The target is a ParE-like toxin domain-containing protein from Enterobacterales.

Target sequence: MKPVILMPGLQVPRSAPPSCQKKAKEQVRRFRRGERNYKHLHVKGKHAPGRAWMKIDIGTSWRLLSRNSGDDWELLTHERYNNELWK

Starting minibinder sequence: GYSEEQLAAYRKAMQDFQDDMEFMIKRMVKQDGPKVKNADELKARFDAEADELSARAIREIRALGFDAEGEVERIKAEFRRRGDEAADRYFQ

All structures and binding outcomes described here are computed predictions rather than measurements.

## Variant 1

The starting design, the first incumbent, receives D to Q at position 20, F to M at 23 and L to M at 53. All three original residues contact target P8; D20 also pairs with target R29, and F23 lies against target R32. With these changes in place, the binder is predicted to underperform the incumbent by far. No reliable pose emerges, perhaps because a charge pair and the packing around the proline are disturbed together.

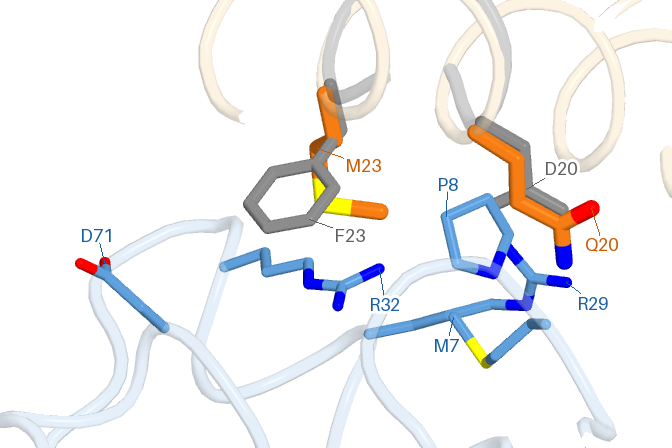
D to Q at 20 and F to M at 23 are overlaid on the incumbent's pose near target P8, R29 and R32, with old side chains gray, new ones orange and target residues blue. Dashes in these pictures mark polar contacts in a single prediction; only those that persist from model to model count as bonds in the text.

## Variant 2

The changes are Y to L at position 2, Q to R at 6 and F to M at 23. Of the original residues, only F23 steadily touches the target, at P8 and R32. The predicted affinity trails the incumbent's by a wide margin, and the binding mode is unresolved. Loss of the ring is the likeliest cause, although the other changes could contribute.

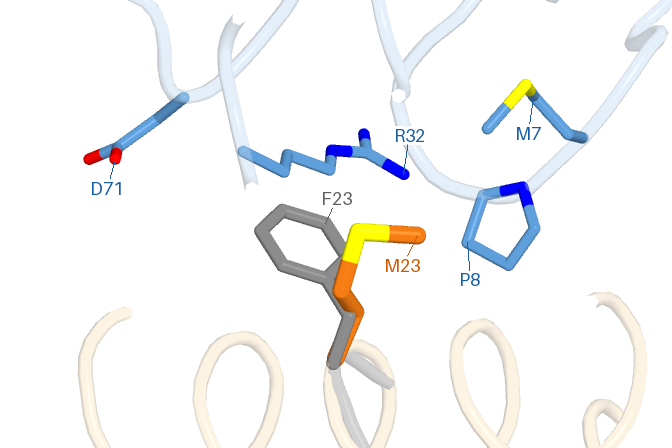
F to M at 23 is overlaid on the incumbent's pose near target P8 and R32.

## Variant 3

Here D to Y at position 16, K to L at 30 and R to M at 56 are examined. D16 and K30 form salt bridges with target R29 and D71, respectively, and R56 hydrogen-bonds to the target backbone at I5. Predicted binding is greatly diminished, with no dependable placement. The replacements are all uncharged and probably suit these polar partners poorly.

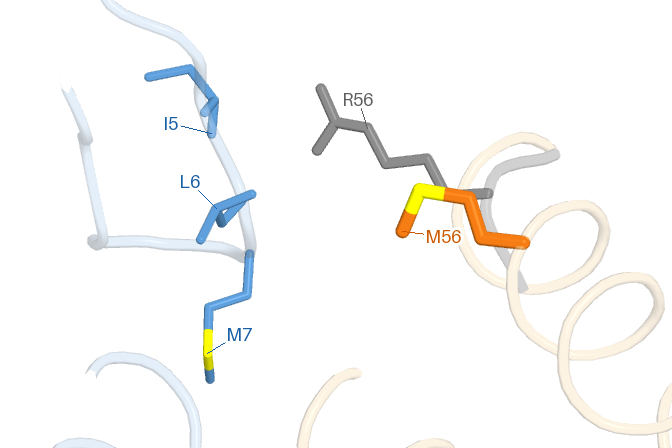
R to M at 56 is shown beside target I5, L6 and M7.

## Variant 4

This variant carries F to N at position 23, R to F at 27 and K to Y at 30. F23 rests on target P8 and R32, R27 contacts target G9 and pairs with D72, and K30 pairs with target D71. The sequence is predicted to bind far more loosely, and its pose is uncertain. Both acidic target residues lose their partners as position 23 shrinks, a plausibly costly combination.

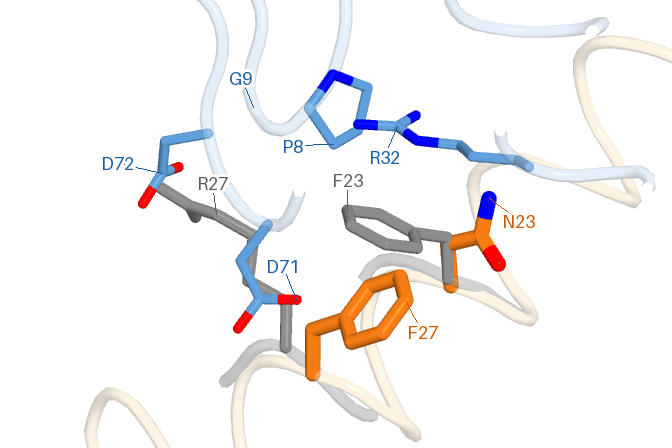
R to F at 27 and F to N at 23 are overlaid on the incumbent's pose near target P8, R32 and D72.

## Variant 5

The changes are D to F at position 16, F to H at 23 and R to Y at 56. The original residues engage, in turn, target R29, the P8 and R32 side chains, and the I5 backbone. When the variant is modeled, the complex is strongly destabilized and has no well-defined arrangement. Phenylalanine cannot balance R29's charge, and histidine's smaller, more polar ring may pack less well.

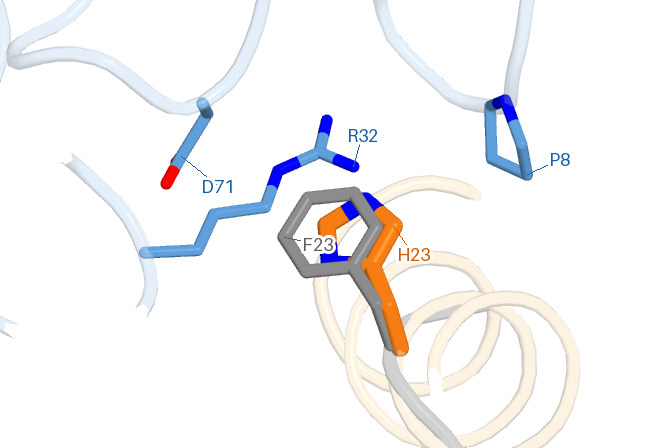
F to H at 23 is overlaid on the incumbent's pose near target P8 and R32.

## Variant 6

Three helix 1 residues change: D to W at position 16, D to L at 20 and M to W at 24. Both aspartates pair with target R29, while D20 and M24 touch target P8. With these in place, the binder is expected to fall far short of the incumbent. No credible pose results. R29 loses both acidic partners, and two tryptophans may crowd the interface.

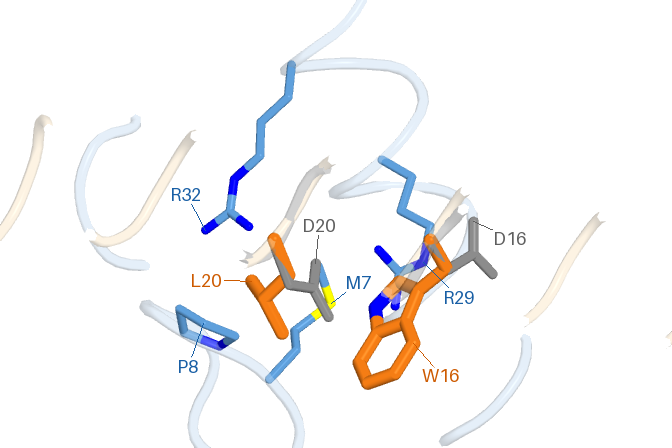
D to W at 16 and D to L at 20 are overlaid on the incumbent's pose near target P8 and R29.

## Variant 7

This variant combines D to S at position 20, M to T at 24 and E to L at 60. D20 and M24 meet target P8, while D20 and E60 pair with target R29 and K25, respectively. The computed affinity lies far below the incumbent's, and the binder's placement is unclear. Two lost charge pairs and shorter side chains beside the proline could all contribute.

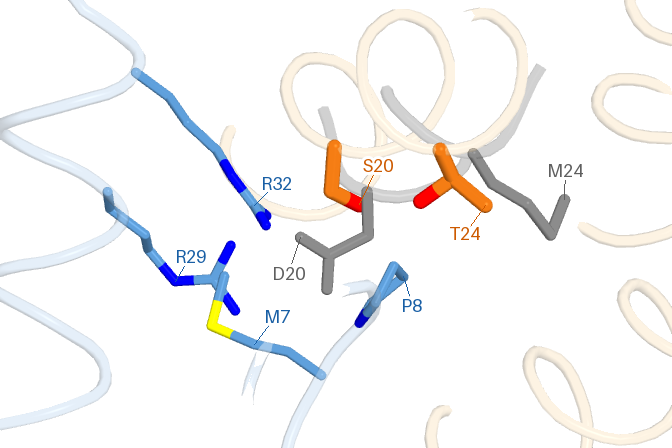
D to S at 20 and M to T at 24 are overlaid on the incumbent's pose near target P8 and R29.

## Variant 8

Here K to V at position 30, L to K at 53 and E to D at 60 are examined. K30 and E60 form salt bridges with target D71 and K25, and L53 sits against target P8. Predicted binding is sharply reduced, without a trustworthy pose. Valine cannot pair with D71, and lysine probably brings an unwelcome charge to a nonpolar contact.

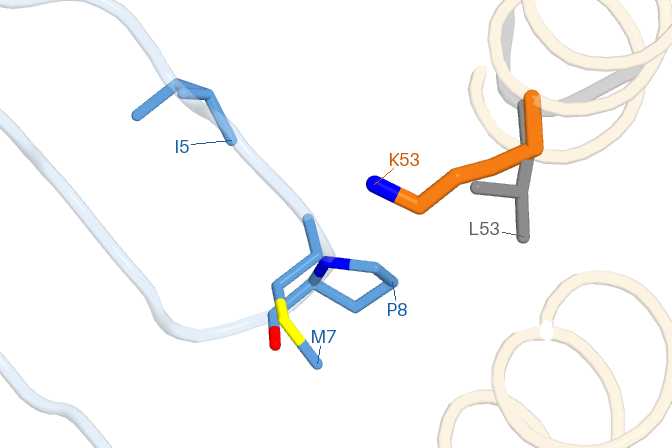
L to K at 53 is overlaid on the incumbent's pose near target M7 and P8.

## Variant 9

The changes are D to N at position 20, F to Q at 23 and Q to N at 31. D20 contacts target P8 and R29, F23 contacts target P8 and R32, and Q31 hydrogen-bonds to target D72. The sequence is predicted to bind much more loosely, in no settled orientation. Amides can hydrogen-bond, but presumably replace neither the charge at 20 nor the ring at 23.

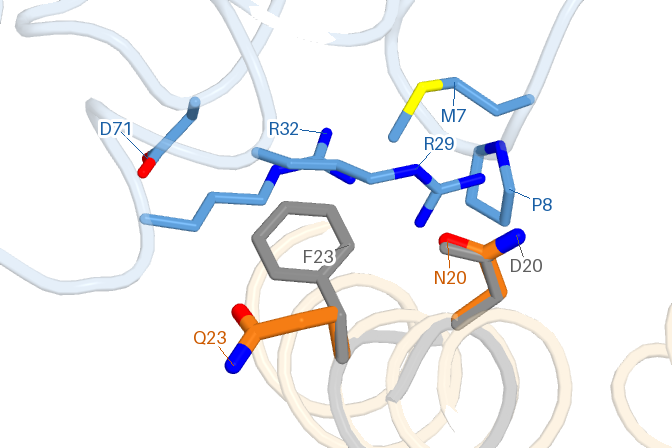
D to N at 20 and F to Q at 23 are overlaid on the incumbent's pose near target P8, R29 and R32.

## Variant 10

This variant has D to N at position 16, F to L at 23 and L to S at 53. D16 pairs with target R29, both F23 and L53 touch target P8, and F23 also reaches target R32. In the model, the complex is greatly destabilized and its geometry uncertain. Smaller side chains probably leave the proline less covered, while R29 loses an acidic partner.

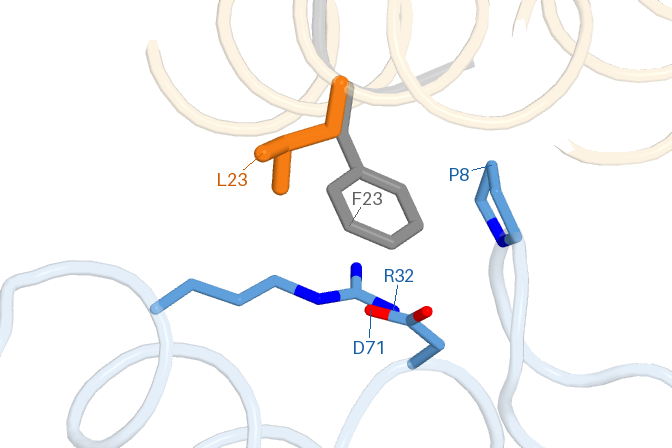
F to L at 23 is overlaid on the incumbent's pose near target P8 and R32.

## Variant 11

The changes are F to Y at position 23, R to S at 27 and E to D at 60. F23 lies against target P8 and R32, R27 engages target G9 and D72, and E60 pairs with target K25. With these in place, the binder is predicted to underperform the incumbent severely, and no convincing pose is found. Tyrosine retains the ring, so suspicion falls on the shortened side chains, especially serine, which may not reach the target.

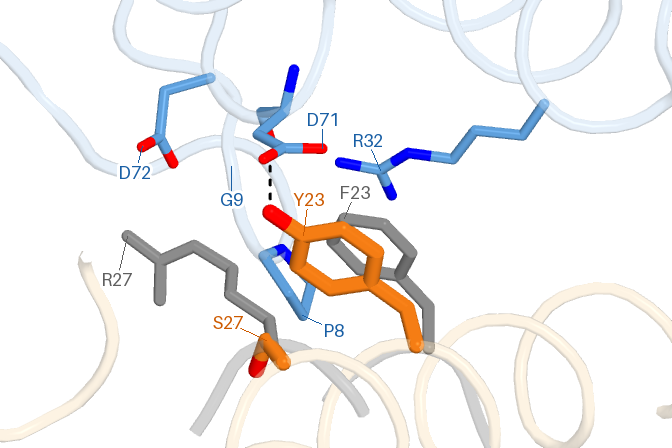
F to Y at 23 and R to S at 27 are shown near target P8, G9, R32 and D72.

## Variant 12

This variant carries D to E at position 19, F to Y at 23 and Q to H at 31. D19 has no persistent target contact, F23 touches target P8 and R32, and Q31 hydrogen-bonds to target D72. The predicted affinity exceeds the incumbent's, and all three changes are carried forward.

E19 forms a salt bridge with target R33, probably through its extra reach, and binder D16 now pairs with R33 too. Y23 keeps the ring's contacts and adds a hydrogen bond to the target backbone at D71. H31 lies against D71 and hydrogen-bonds to it. The gain cannot be assigned to one change, but tyrosine at 23 is unlikely to explain variant 11's result alone.

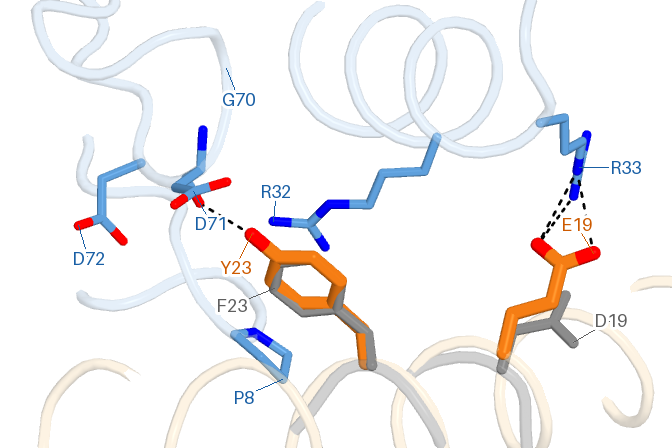
F to Y at 23 and D to E at 19 are shown near target P8, R32, R33 and D71.

## Variant 13

Here R to Y at position 27, K to G at 35 and R to Q at 56 are examined. In the new incumbent, R27 pairs with target D72, K35 makes no lasting contact, and R56 only grazes target I5 and L6. Predicted binding is enhanced, and this variant becomes the incumbent.

Y27 spreads across target P8, G9 and D72 and hydrogen-bonds to D72, plausibly compensating for the lost salt bridge. Q56 hydrogen-bonds to target K25 and the L6 backbone; a neutral amide may suit the nearby lysine better than arginine does. G35 stays out of contact. Elsewhere in the binder, E49 gains contact with target P8, D20 and Y23 lose theirs, and Y23 gives up its bond to D71. The individual contributions remain unseparated.

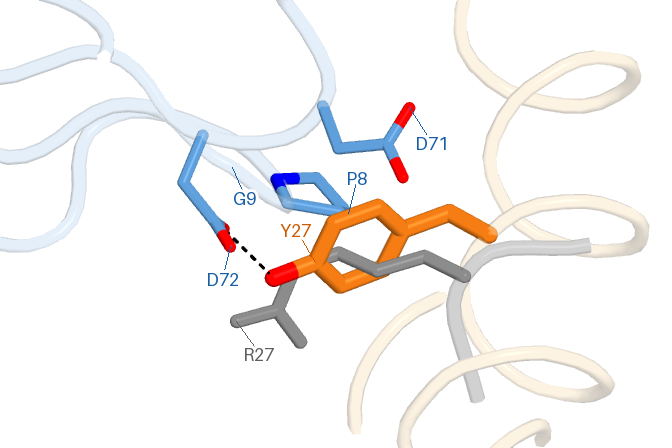
R to Y at 27 is shown beside target P8, G9 and D72.

## Variant 14

The changes are E to Q at position 19, Y to R at 23 and Y to H at 27. E19 pairs with target R33, Y23 rests on target R32, and Y27 spans target P8, G9 and D72. The sequence is predicted to bind far more loosely than the incumbent, with no reliable pose. Removing an acid and adding arginine beside R32 probably creates repulsion, and histidine offers less packing surface.

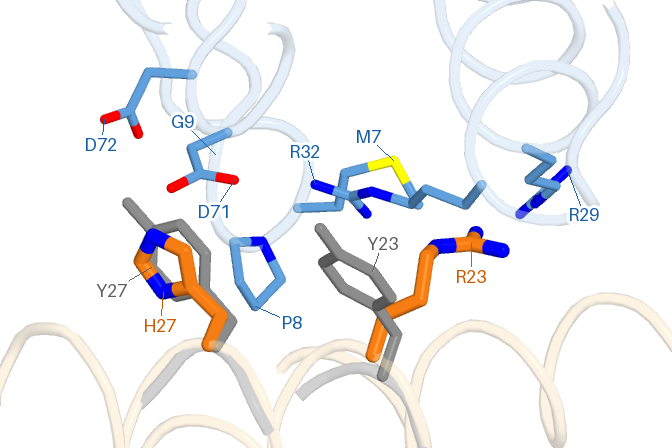
Y to H at 27 and Y to R at 23 are overlaid on the incumbent's pose near target P8, R32 and D72.

## Variant 15

This variant combines K to E at position 12, E to I at 19 and Y to N at 27. K12 pairs with target E26 but lies near the like-charged R29, E19 pairs with target R33, and Y27 covers target P8, G9 and D72. When modeled, the complex is severely destabilized and its arrangement unresolved. Any benefit from an acid near R29 is probably outweighed by losing two salt bridges and a ring.

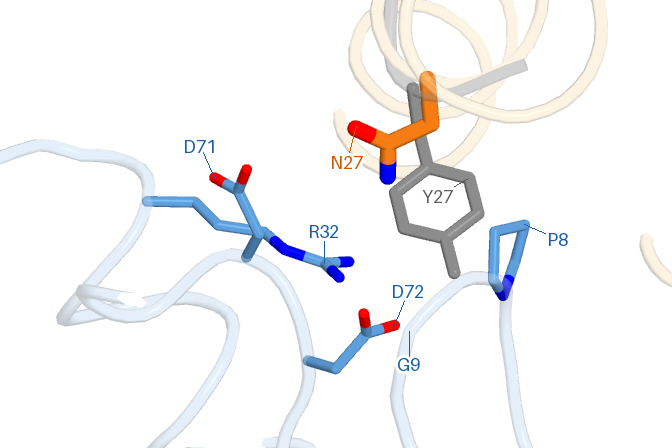
Y to N at 27 is overlaid on the incumbent's pose near target P8, G9 and D72.

## Variant 16

The changes are E to K at position 5, E to A at 49 and E to Q at 52. Only E49 steadily contacts the target, at P8. With these in place, the binder is predicted to outbind the incumbent, and all three are retained.

Q52 hydrogen-bonds to the target backbone at I5, A49 only brushes target P8, and K5 makes no steady contact. The new hydrogen bond may help, as may removing a charge beside the proline, but neither is tested alone.

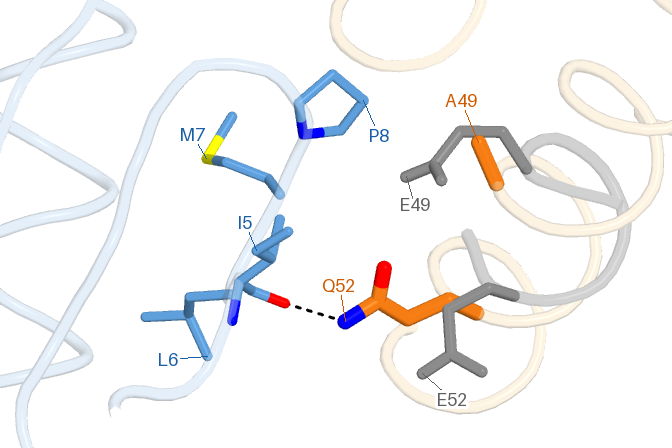
E to A at 49 and E to Q at 52 are shown near target I5 and P8.

## Final design and target preferences

The best design is variant 16, which also inherits the changes of variants 12 and 13. It has a confidently modeled interface and is predicted to bind far better than the starting design.

Final sequence: GYSEKQLAAYRKAMQDFQEDMEYMIKYMVKHDGPGVKNADELKARFDAAADQLSAQAIREIRALGFDAEGEVERIKAEFRRRGDEAADRYFQ

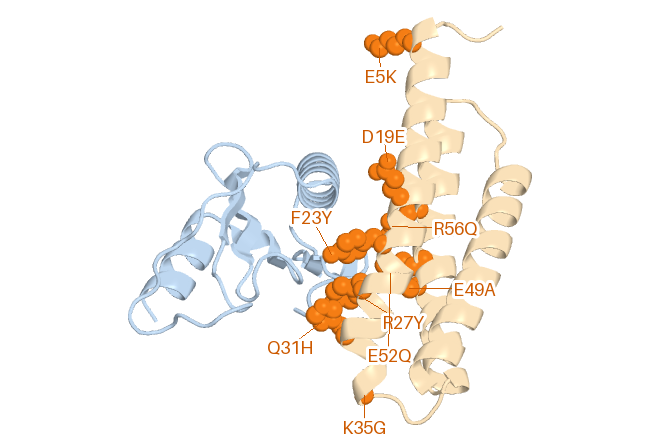
The whole final complex is shown with the target pale blue, the binder pale orange and side chains that differ from the start as orange spheres.

The predictions favor complementary charges along binder helix 1. Acidic D16, E19 and D20 meet the target's helical R29 and R33, while K12 and K30 pair with target E26 and D71. Around target M7 and P8, they favor nonpolar surface from binder M24, Y27 and L53. Tyrosine suits position 23, against target R32, and position 27, where it both packs and hydrogen-bonds to target D72. Binder H31 similarly engages target D71. On helix 2, neutral glutamines at 52 and 56 hydrogen-bond to the target's strand backbone at I5 and L6, with Q56 also reaching K25.

The predictions disfavor removing the acids that face the target's arginines, losing the lysine at 30, replacing the six-membered ring at 23, shrinking position 27, or putting polar residues at 53. Because every variant carries three changes, these preferences are inferences from combinations.